Reading a Designed Interface, One Replacement at a Time

The target is a 4-vinyl reductase 4VR domain-containing protein from Bacteria, possibly shown here as a single domain. Structures and outcomes alike are computed rather than measured: every effect on binding described below comes from scoring a modelled interface.

Target sequence: MVDVDILLIAFVDTIEGVKNLIGERGAGAVLRDAGRHSGPKLLESLIGKLPEEVDKDTALRRTVAILKELGFADEINYEDNRIVIKNDVFTEAVREDVNVQTPVVYFLAGLVEGFVQFMSNDKVVLKPVKAQKGYVELEVNP

The binder is a minibinder of 76 residues that forms four helices.

Starting design: MKITLKSLVEAVENGIHPSDLVELLNIEEQAEMLKNLSEQAKEEAEETDSVKLKQLYIIMDITFYKLHEFADAMAN

Here is the predicted structure of the unmutated complex.
């Protein structure tokens, strides 16, 4: 029987380990790109293709709802031009301290970007502005 | 070194944190580990109809691909 938690830990450790080989900035860029590409594939696997494009703000709100439904975090809110993510499975699996430079935080930012771009056919930039284990704030289009 | 889901489970059962095994790997070995784990997660997801394992398989497979692209660019 496969233990989902062990797989998640191995994934997060691999993501975080990349910084030791190519530097924190390089690791962040790679993982942000990985997140951007993961979003559309997750949506396709779960609900198929969306029937209609929506504007960026609607896409952000739907992304919040979908991420919550997927179970990646206990709470995800979009308010005041920020997405606040609480008790996410990714930063909680990090063995070390988490901050705004932590590569897995950029994976989350990329994931949100990928969902929004897929739904709206428009680019959005999510900037990590606060991060600790189980708590990430992303500013929209700073 | 080849890390599998079985070897990770065995390490945990023997009191070894999975992070300690991953830290022994270079970037190519880490990418191969992700690919191997994603294939095993895909097989288990199909056997158990697990949505969560399917989600992890997708994320790991894509992350492996992006790591491989970066490693290729650095080699050239």
């Amino acid at each position: 029987m496969v233990d989902v938690d062990i797989l998640l830990i191995a994934f997060v450790d691999t993501i975080e380990g990349v910084k030791n080989l190519i530097g924190e900035r390089g690791a962040g860029a790679v993982l942000r790109d990985a997140g951007r590409h993961s979003g559309p594939k997750l949506l396709e696997s779960l609900i198929g293709k969306l029937p209609e494009e929506v504007d960026k703000d609607t896409a952000l709100r739907r992304t919040v709802a979908i991420l919550k439904e997927l179970g990646f975090a206990d709470e995800i809110n979009y308010e005041d031009n920020r997405i606040v993510i609480k008790n996410d499975v990714f930063t909680e699996a990090v063995r070390e301290d988490v901050n705004v430079q932590t590569p897995v935080v950029y994976f989350l930012a990329g994931l949100v970007e990928g969902f929004v771009q897929f739904m709206s056919n428009d680019k959005v930039v999510l900037k990590p502005v606060k991060a600790q284990k189980g708590y990430v704030e992303l500013e929209v289009n700073p | 070194m080849k890390i599998t889901l079985k070897s990770l489970v065995e390490a945990v059962e023997n009191g070894i944190h999975p992070s300690d095994l991953v830290e022994l790997l270079n970037i190519e070995e880490q990418a191969e580990m992700l690919k191997n784990l994603s294939e095993q997660a895909k097989e288990e997801a199909e056997e158990t109809d697990s949505v969560k394992l399917k989600q992890l398989y997708i994320i790991m497979d894509i992350t492996f691909y992006k790591l491989h692209e970066f490693a290729d660019a650095m080699a050239n």

In the starting model, helix 4 does much of the work. Its L53, I58, I59, M60, I62, L67 and F70 lie against mostly nonpolar target residues, including V4, F11, L42, V18 and I22, while its K66 forms a salt bridge with the target's D33. From helix 3, L34 and L37 reach the target's F11, T14 and L7. Helix 2 supplies polar contacts: S19 hydrogen-bonds to the target's D13, and D20 pairs with the target's R95. Helix 1 adds a little through L5, which meets the target's V2 and L7.

Each question below changes the working design, meaning the best so far. A variant that scores above it takes its place; any other is set aside.

Q: The first variant combines S19→T on helix 2 with M60→L and I62→S on helix 4. S19 hydrogen-bonds to the target's D13 and touches R95, M60 packs against the target's L7 and F11, and I62 covers its A34, H37, S38 and K41. What happens when all three change?

A: The set is predicted to be tolerated, scoring about level, and the working design stays. T19 keeps a hydrogen bond to D13 but loses R95, and L60 keeps both of its neighbors. S62 touches only H37 and S38, though it gains a hydrogen bond to S38, which may offset the lost nonpolar contact.

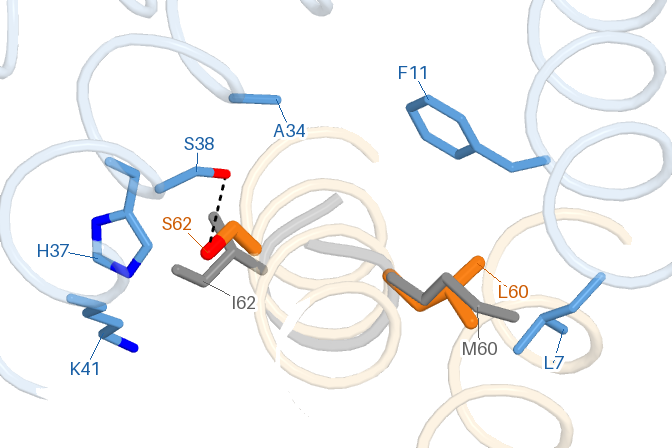
Close-up of I62→S and M60→L, with the old side chains in gray, the new ones in orange and the target's L7, F11, A34, H37, S38 and K41 in blue. These views use one predicted model apiece and draw its polar contacts as dashes; the text goes by what most predictions agree on, which may be fewer bonds.

Q: Next come L56→V and M60→A, both on helix 4. L56 makes only slight contact with the target's V4, L7 and L8, while M60 packs on L7 and F11. Does trimming both side chains help?

A: This variant scores below the working design, which is kept. The model offers no dependable placement for it, so the new contacts cannot be read and the result cannot be assigned to either replacement.

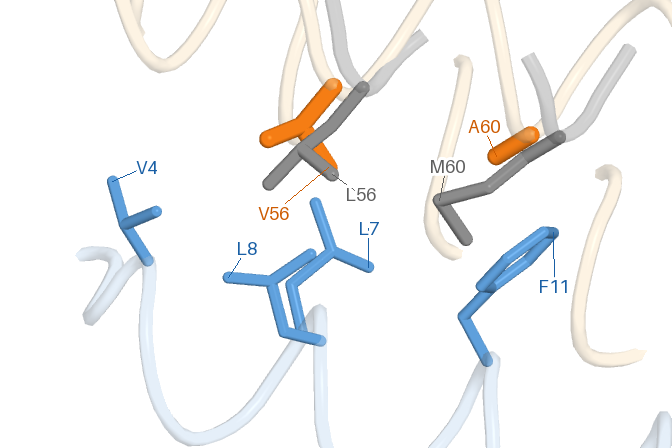
Close-up of L56→V and M60→A beside the target's V4, L7, L8 and F11.

Q: L53, near the start of helix 4, packs on the target's V2 and V4. What does L53→F do?

A: It is predicted to be tolerated, with no real change in score, and is not carried forward. F53 holds V2 and V4 and adds the target's L7, but the binder's E44 loses its hydrogen bond to the backbone of V2. The gain in nonpolar contact and the lost polar one may roughly cancel.

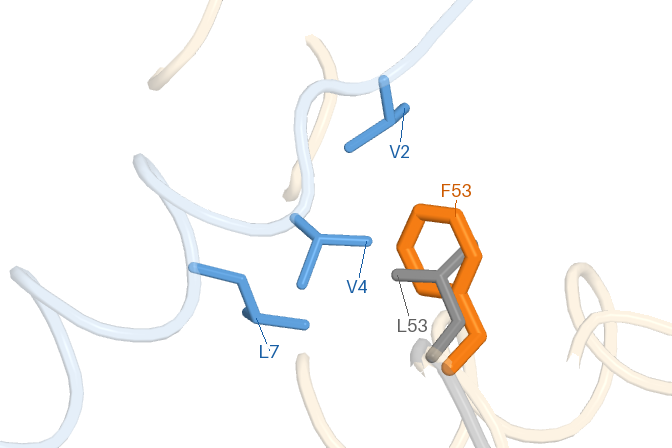
Close-up of L53→F beside the target's V2, V4 and L7.

Q: M60→A returns, now with L67→V one helix region further along helix 4. M60 touches the target's L7 and F11, and L67 packs on its V18. How does this pair fare?

A: The calculation favors it, plainly, and both replacements enter the working design. A60 keeps F11 but gives up L7, and V67 only grazes V18 and V30. Helix 1 gains instead: V9 meets the target's V2, V12 its I9 and E13 its I6, while L5 lets go of V2 and L7. Less bulk on helix 4 may allow this rearrangement, but the pair does not show which replacement matters.

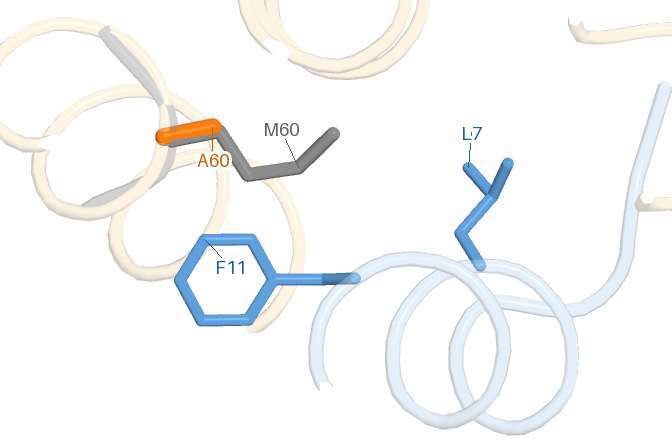
Close-up of M60→A beside the target's L7 and F11.

Q: N36 sits on helix 3 and makes no steady contact with the target. Can N36→D matter?

A: The modelled interface improves, again plainly, and D36 is carried forward. The new residue does not touch the target either. Elsewhere, L37 packs on the target's L7, and the binder's E69 no longer sits close to the like-charged D33. These shifts do not really explain why a distant replacement should help.

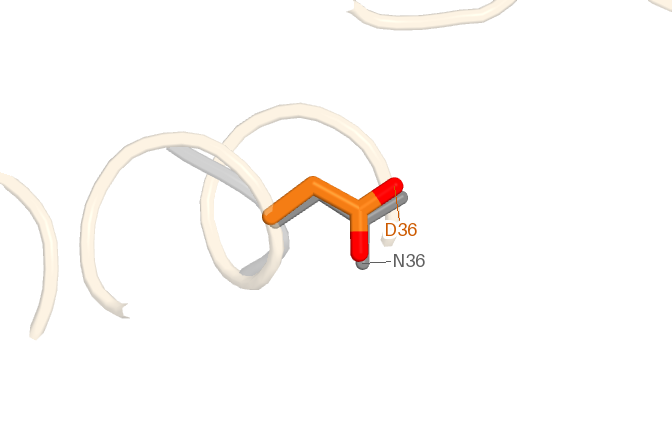
Close-up of N36→D, with no target residue close enough to be drawn.

Q: P18→S, at the start of helix 2, is paired with L37→E on helix 3. P18 packs on the target's I9 and D13, and L37 on its L7, A10 and F11. What follows?

A: The pair is predicted to be badly damaging and is dropped. No reliable pose emerges, so its contacts remain unknown. A likely contributor is the negative charge that E37 would bring to a nonpolar patch, though P18→S changes at the same time.

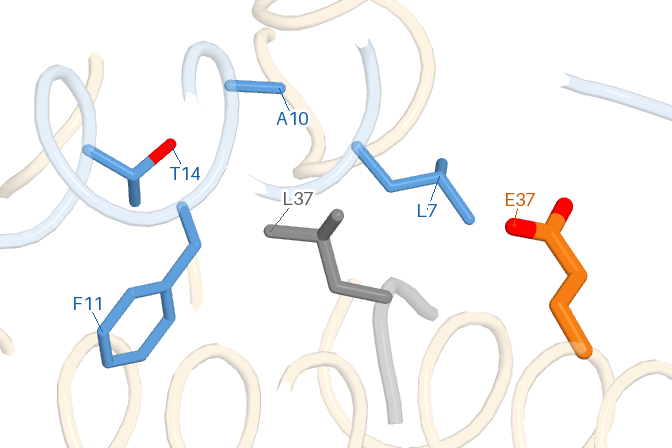
Close-up of L37→E, laid onto the earlier design's pose, beside the target's L7, A10, F11 and T14.

Q: Three replacements arrive together: E23→P on helix 2, Q40→N on helix 3 and L53→S on helix 4. E23 lightly touches the target's N20, Q40 lightly touches V2 and L7, and L53 packs on V4. Can the design absorb them?

A: The calculation strongly disfavors the set, and the working design stands. The model cannot settle on a placement. Proline tends to disrupt a helix, which may be part of the trouble, but the three effects cannot be separated.

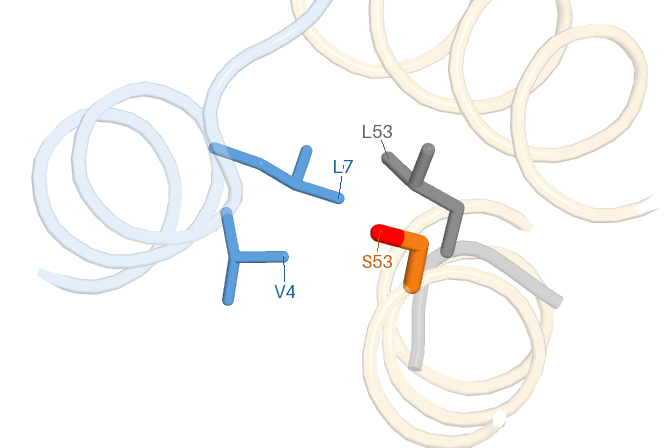
Close-up of L53→S beside the target's V4 and L7.

Q: Now L37→K meets E47→S, both on helix 3. L37 packs on the target's L7, A10 and F11, and E47 on its M1. Does a positive charge suit position 37?

A: This variant scores far below the working design and is set aside. The binder shifts on the target; K37 lies against I6 and A10, and S47 has no steady contact. Placing a charged group among nonpolar residues is probably costly, although E47→S may contribute too.

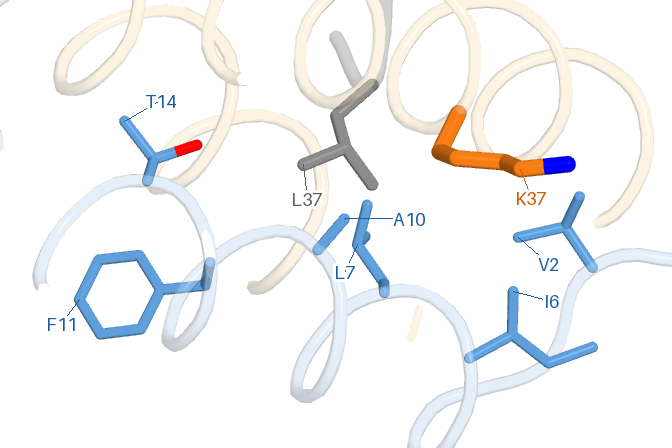
Close-up of L37→K beside the target's V2, I6, L7, A10, F11 and T14.

Q: Q55 on helix 4 packs on the target's L42, L70 and F72. What does Q55→M change?

A: Little: the replacement is predicted to be neutral, and Q55 stays in the working design. M55 touches the same three target residues, and the neighboring K54 gains a hydrogen bond to S45. Methionine is less polar than glutamine, but with the contacts preserved, that difference seems to count for little here.

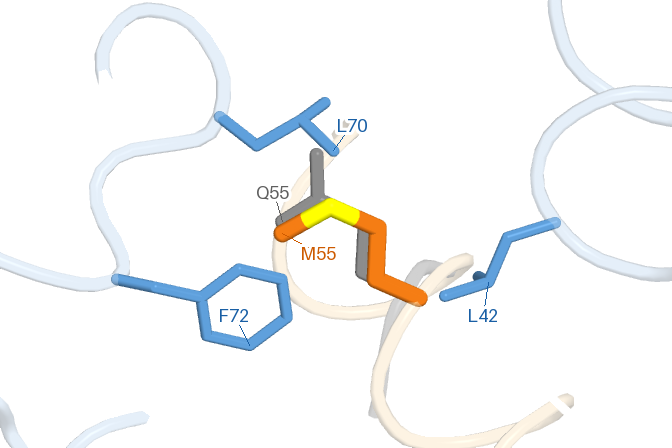
Close-up of Q55→M beside the target's L42, L70 and F72.

Q: L8→K on helix 1 is combined with L34→N on helix 3. L8 packs on the target's A10, and L34 on its F11, T14 and I15. What becomes of the interface?

A: It deteriorates severely in the model, and neither replacement is kept. The pose is too uncertain to read. Both put a polar or charged group where leucine met largely nonpolar surface, a plausible cause that still leaves the two unseparated.

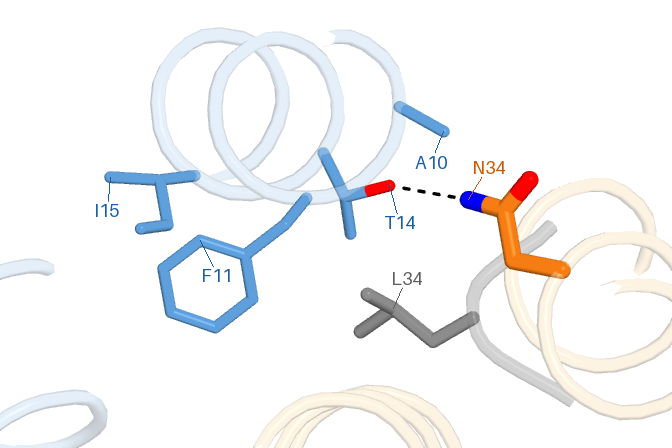
Close-up of L34→N beside the target's A10, F11, T14 and I15.

Q: V12→D on helix 1, Q30→N on helix 3 and K52→R on helix 4 form the next variant. V12 packs on the target's I6 and I9. Q30 packs on V18 and hydrogen-bonds to the backbone of G17 and V18, while K52 packs on V4. Is the set acceptable?

A: It is predicted to be highly damaging, so the working design is unchanged. Again, no trustworthy arrangement is available. A charged aspartate facing two isoleucines is a likely problem, but the other replacements may share the blame.

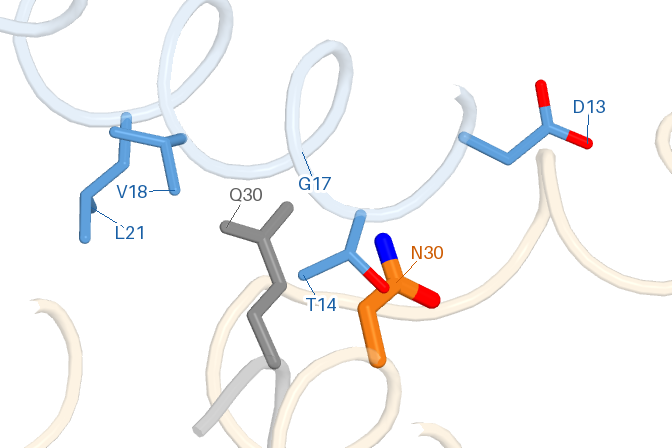
Close-up of Q30→N beside the target's D13, T14, G17, V18 and L21.

Q: A60→M restores the starting residue on helix 4, this time alone. A60 packs on the target's F11. Does the longer side chain do better?

A: No; it scores far below the working design, which retains A60. M60 regains the target's L7 alongside F11, yet V9 loses V2, V12 loses I9 and V22 loses T14. The extra bulk probably costs more contact elsewhere than it adds locally. Since nothing else changes, the penalty belongs to this position in this background.

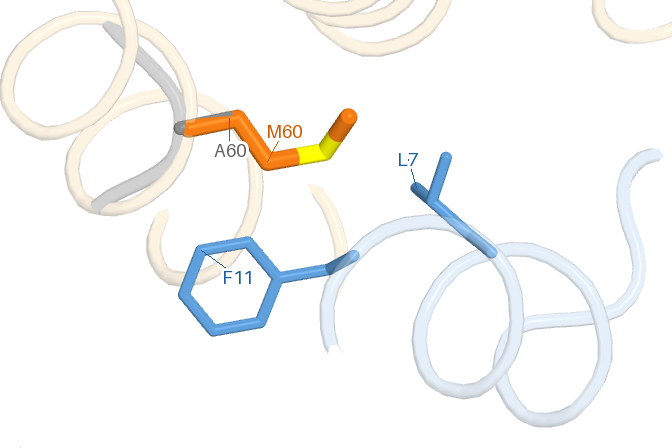
Close-up of A60→M beside the target's L7 and F11.

Q: D20→Q on helix 2, E44→Y on helix 3 and F70→Y on helix 4 are tried together. D20 forms a salt bridge with the target's R95. E44 touches M1 and V2 and hydrogen-bonds to the backbone of V2, and F70 packs on I22 and V30. What is the effect?

A: The set is disfavored by the calculation, plainly rather than drastically, and is not adopted. Q20 has no steady target contact, Y44 keeps only V2, and Y70 still meets I22 and V30. Losing the charge pairing with R95 is a reasonable partial explanation, though not an isolated one.

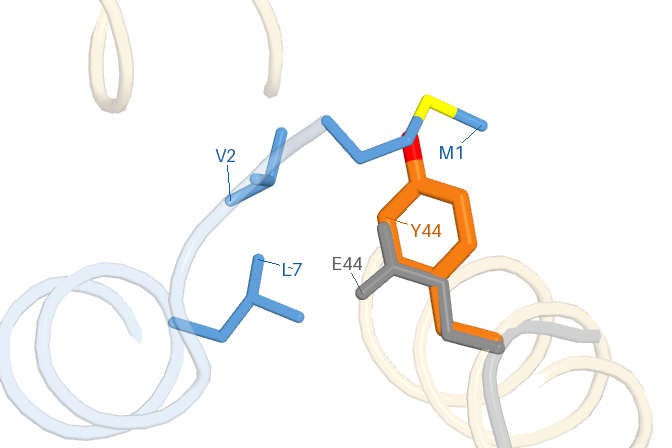
Close-up of E44→Y beside the target's M1, V2 and L7.

Q: Helix 2 changes twice, with S19→W and E23→T. S19 hydrogen-bonds to the target's R95, and E23 brushes its N20. Would a large aromatic side chain gain useful contact?

A: It gains contact, but the variant scores far below the working design and is rejected. W19 packs on D13, E16, G17 and R95, and its backbone hydrogen-bonds to D13; T23 still only brushes N20. Meanwhile V9 loses V2, Q30 loses V18 and L34 loses I15. Tryptophan's size may disturb these neighbors, with any part played by T23 unknown.

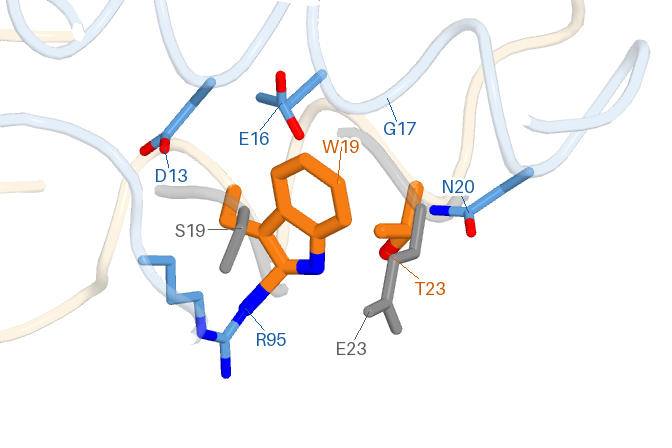
Close-up of S19→W and E23→T beside the target's D13, E16, G17, N20 and R95.

Q: Q30→R on helix 3 joins A60→W and T63→E on helix 4. Q30 packs on the target's V18 and hydrogen-bonds to the backbone of G17 and V18; A60 packs on F11, and T63 on F11 and A34. Is there room for these side chains?

A: The modelled interface deteriorates sharply, and the working design remains in place. With no credible pose, the contacts cannot be compared. Tryptophan is far bulkier than alanine, and excess size at position 60 may contribute, alongside the charges introduced at 30 and 63.

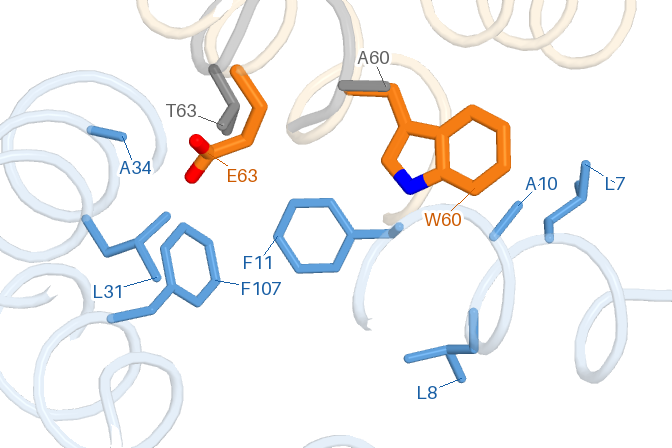
Close-up of T63→E and A60→W beside the target's L7, L8, A10, F11, L31, A34 and F107.

Q: Three helix 4 replacements come next: Q55→M, L56→V and A71→L. Q55 packs on the target's L42, L70 and F72, L56 on its L7, L8 and F11, while A71 makes no steady contact. What do they do together?

A: They are predicted to be strongly advantageous, and all three are carried forward. M55 now meets L42 and L46, V56 keeps L7 and L8, and L71 packs on V18 and I22. The added nonpolar contact from L71 may help, but the variant does not isolate it. Q55→M made little difference alone in the earlier background.

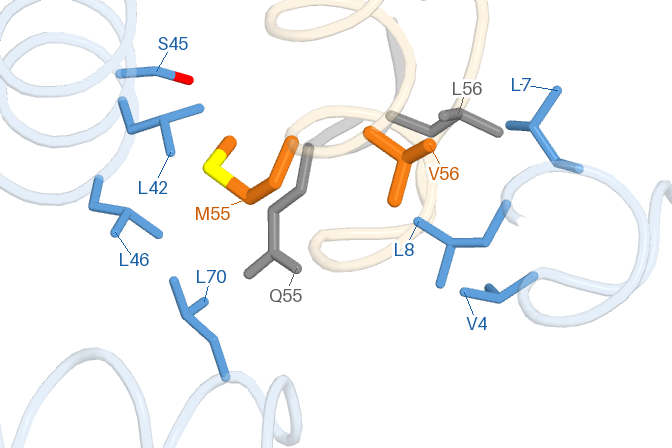
Close-up of Q55→M and L56→V beside the target's V4, L7, L8, L42, S45, L46 and L70.

Q: V12→A on helix 1, E23→Q on helix 2 and M74→Q near the end of helix 4 are combined. V12 packs on the target's I6, I9 and A10, E23 on its G17, and M74 on its I22. Can these contacts be thinned?

A: The variant scores plainly below the working design and is discarded. A12 keeps only A10, Q23 still packs on G17, and Q74 barely reaches L21 and I22. Reduced nonpolar contact at 12 and 74 is the likeliest reason, with the shares of each unresolved.

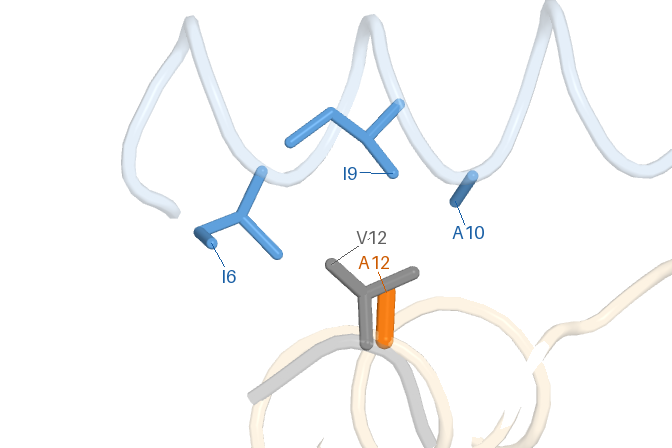
Close-up of V12→A beside the target's I6, I9 and A10.

Q: L8→A on helix 1, H17→L in the loop before helix 2 and Q30→S on helix 3 are changed at once. L8 packs on the target's T14, H17 on its R95, and Q30 on its V18 and L21. Are these side chains needed?

A: Apparently not as a set: the change is predicted to be tolerated, at about the same score, and is not adopted. A8 and S30 make only slight contact, whereas L17 packs on both D13 and R95. That added contact may balance the losses.

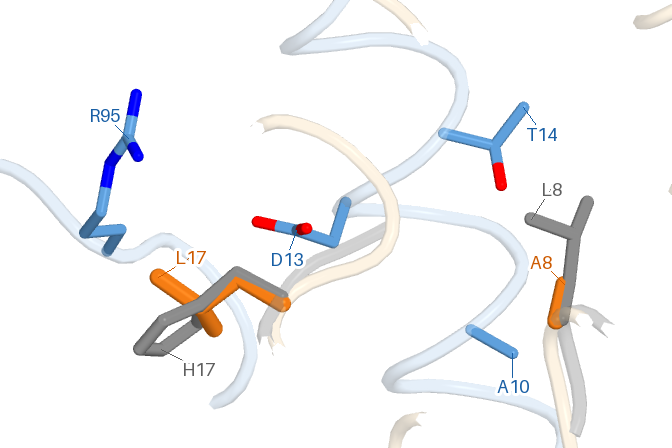
Close-up of H17→L and L8→A beside the target's A10, D13, T14 and R95.

Q: L8→T tests position 8 by itself. In the working design, L8 packs on the target's T14. Does it need leucine?

A: The calculation shows essentially no preference, so L8 remains. T8 only skims A10 and T14. The leucine's contact probably contributes little here, and a small, uncharged side chain can stand in for it.

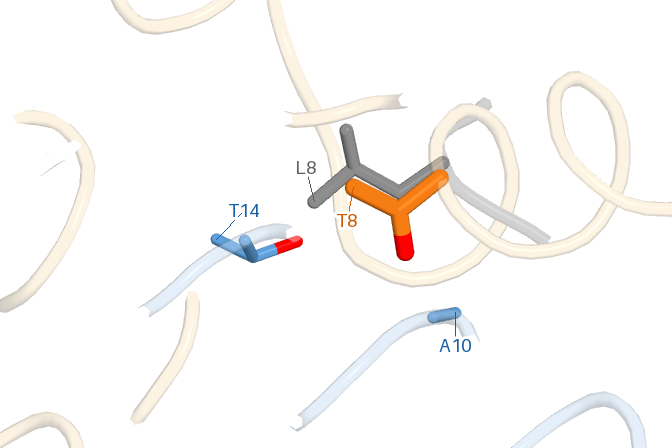
Close-up of L8→T beside the target's A10 and T14.

The overall best is therefore the working design carrying N36→D, Q55→M, L56→V, M60→A, L67→V and A71→L. It is predicted to score far above the starting design.

Final design: MKITLKSLVEAVENGIHPSDLVELLNIEEQAEMLKDLSEQAKEEAEETDSVKLKMVYIIADITFYKVHEFLDAMAN

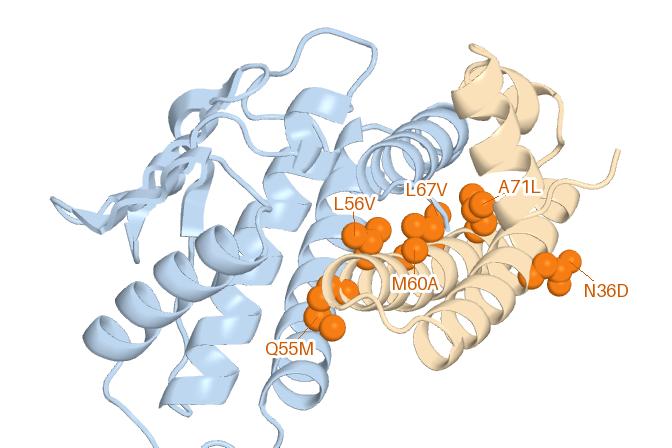
The whole final complex, with the target in pale blue, the binder in pale orange and the side chains that differ from the start shown as orange spheres.

What does this target want from a binder? The predictions favor a largely nonpolar helix 4. In the final model, L53 covers the target's M1, V2 and V4; M55 and I58 meet L42; I59 reaches F11, L42, F72 and F107; and F70, L71 and M74 gather around I22. Position 53 accepts phenylalanine, while serine there appears only in a strongly disfavored set. Position 60 gives the clearest lesson: in the improved background, alanine is much preferred to methionine, so more local contact is not always better. Valine at 56 belongs to both a disfavored pair and a strongly favored trio, so its value seems to depend on its surroundings.

On helices 1 and 3, the predictions favor nonpolar side chains at 12, 34 and 37. Charge at 12 or 37, or asparagine at 34, occurs only in strongly disfavored sets, though always with other changes. Position 8 is more forgiving of small, uncharged residues. Position 30 tolerates serine in one set, while asparagine and arginine appear only in failing ones.

Polar side chains suit the charged edges. D20 pairs with the target's R95 and K66 with its D33; losing the first coincides with a lower score, while the second is never tested. At 19, a small hydroxyl residue fits the contacts with D13, whereas tryptophan appears only in a heavily disfavored pair. The safest reading is to match nonpolar surface with nonpolar side chains of fitting size, keep charges near opposite charges, and avoid bulk that costs contacts elsewhere. The benefit of D36, which touches nothing on the target, remains unexplained.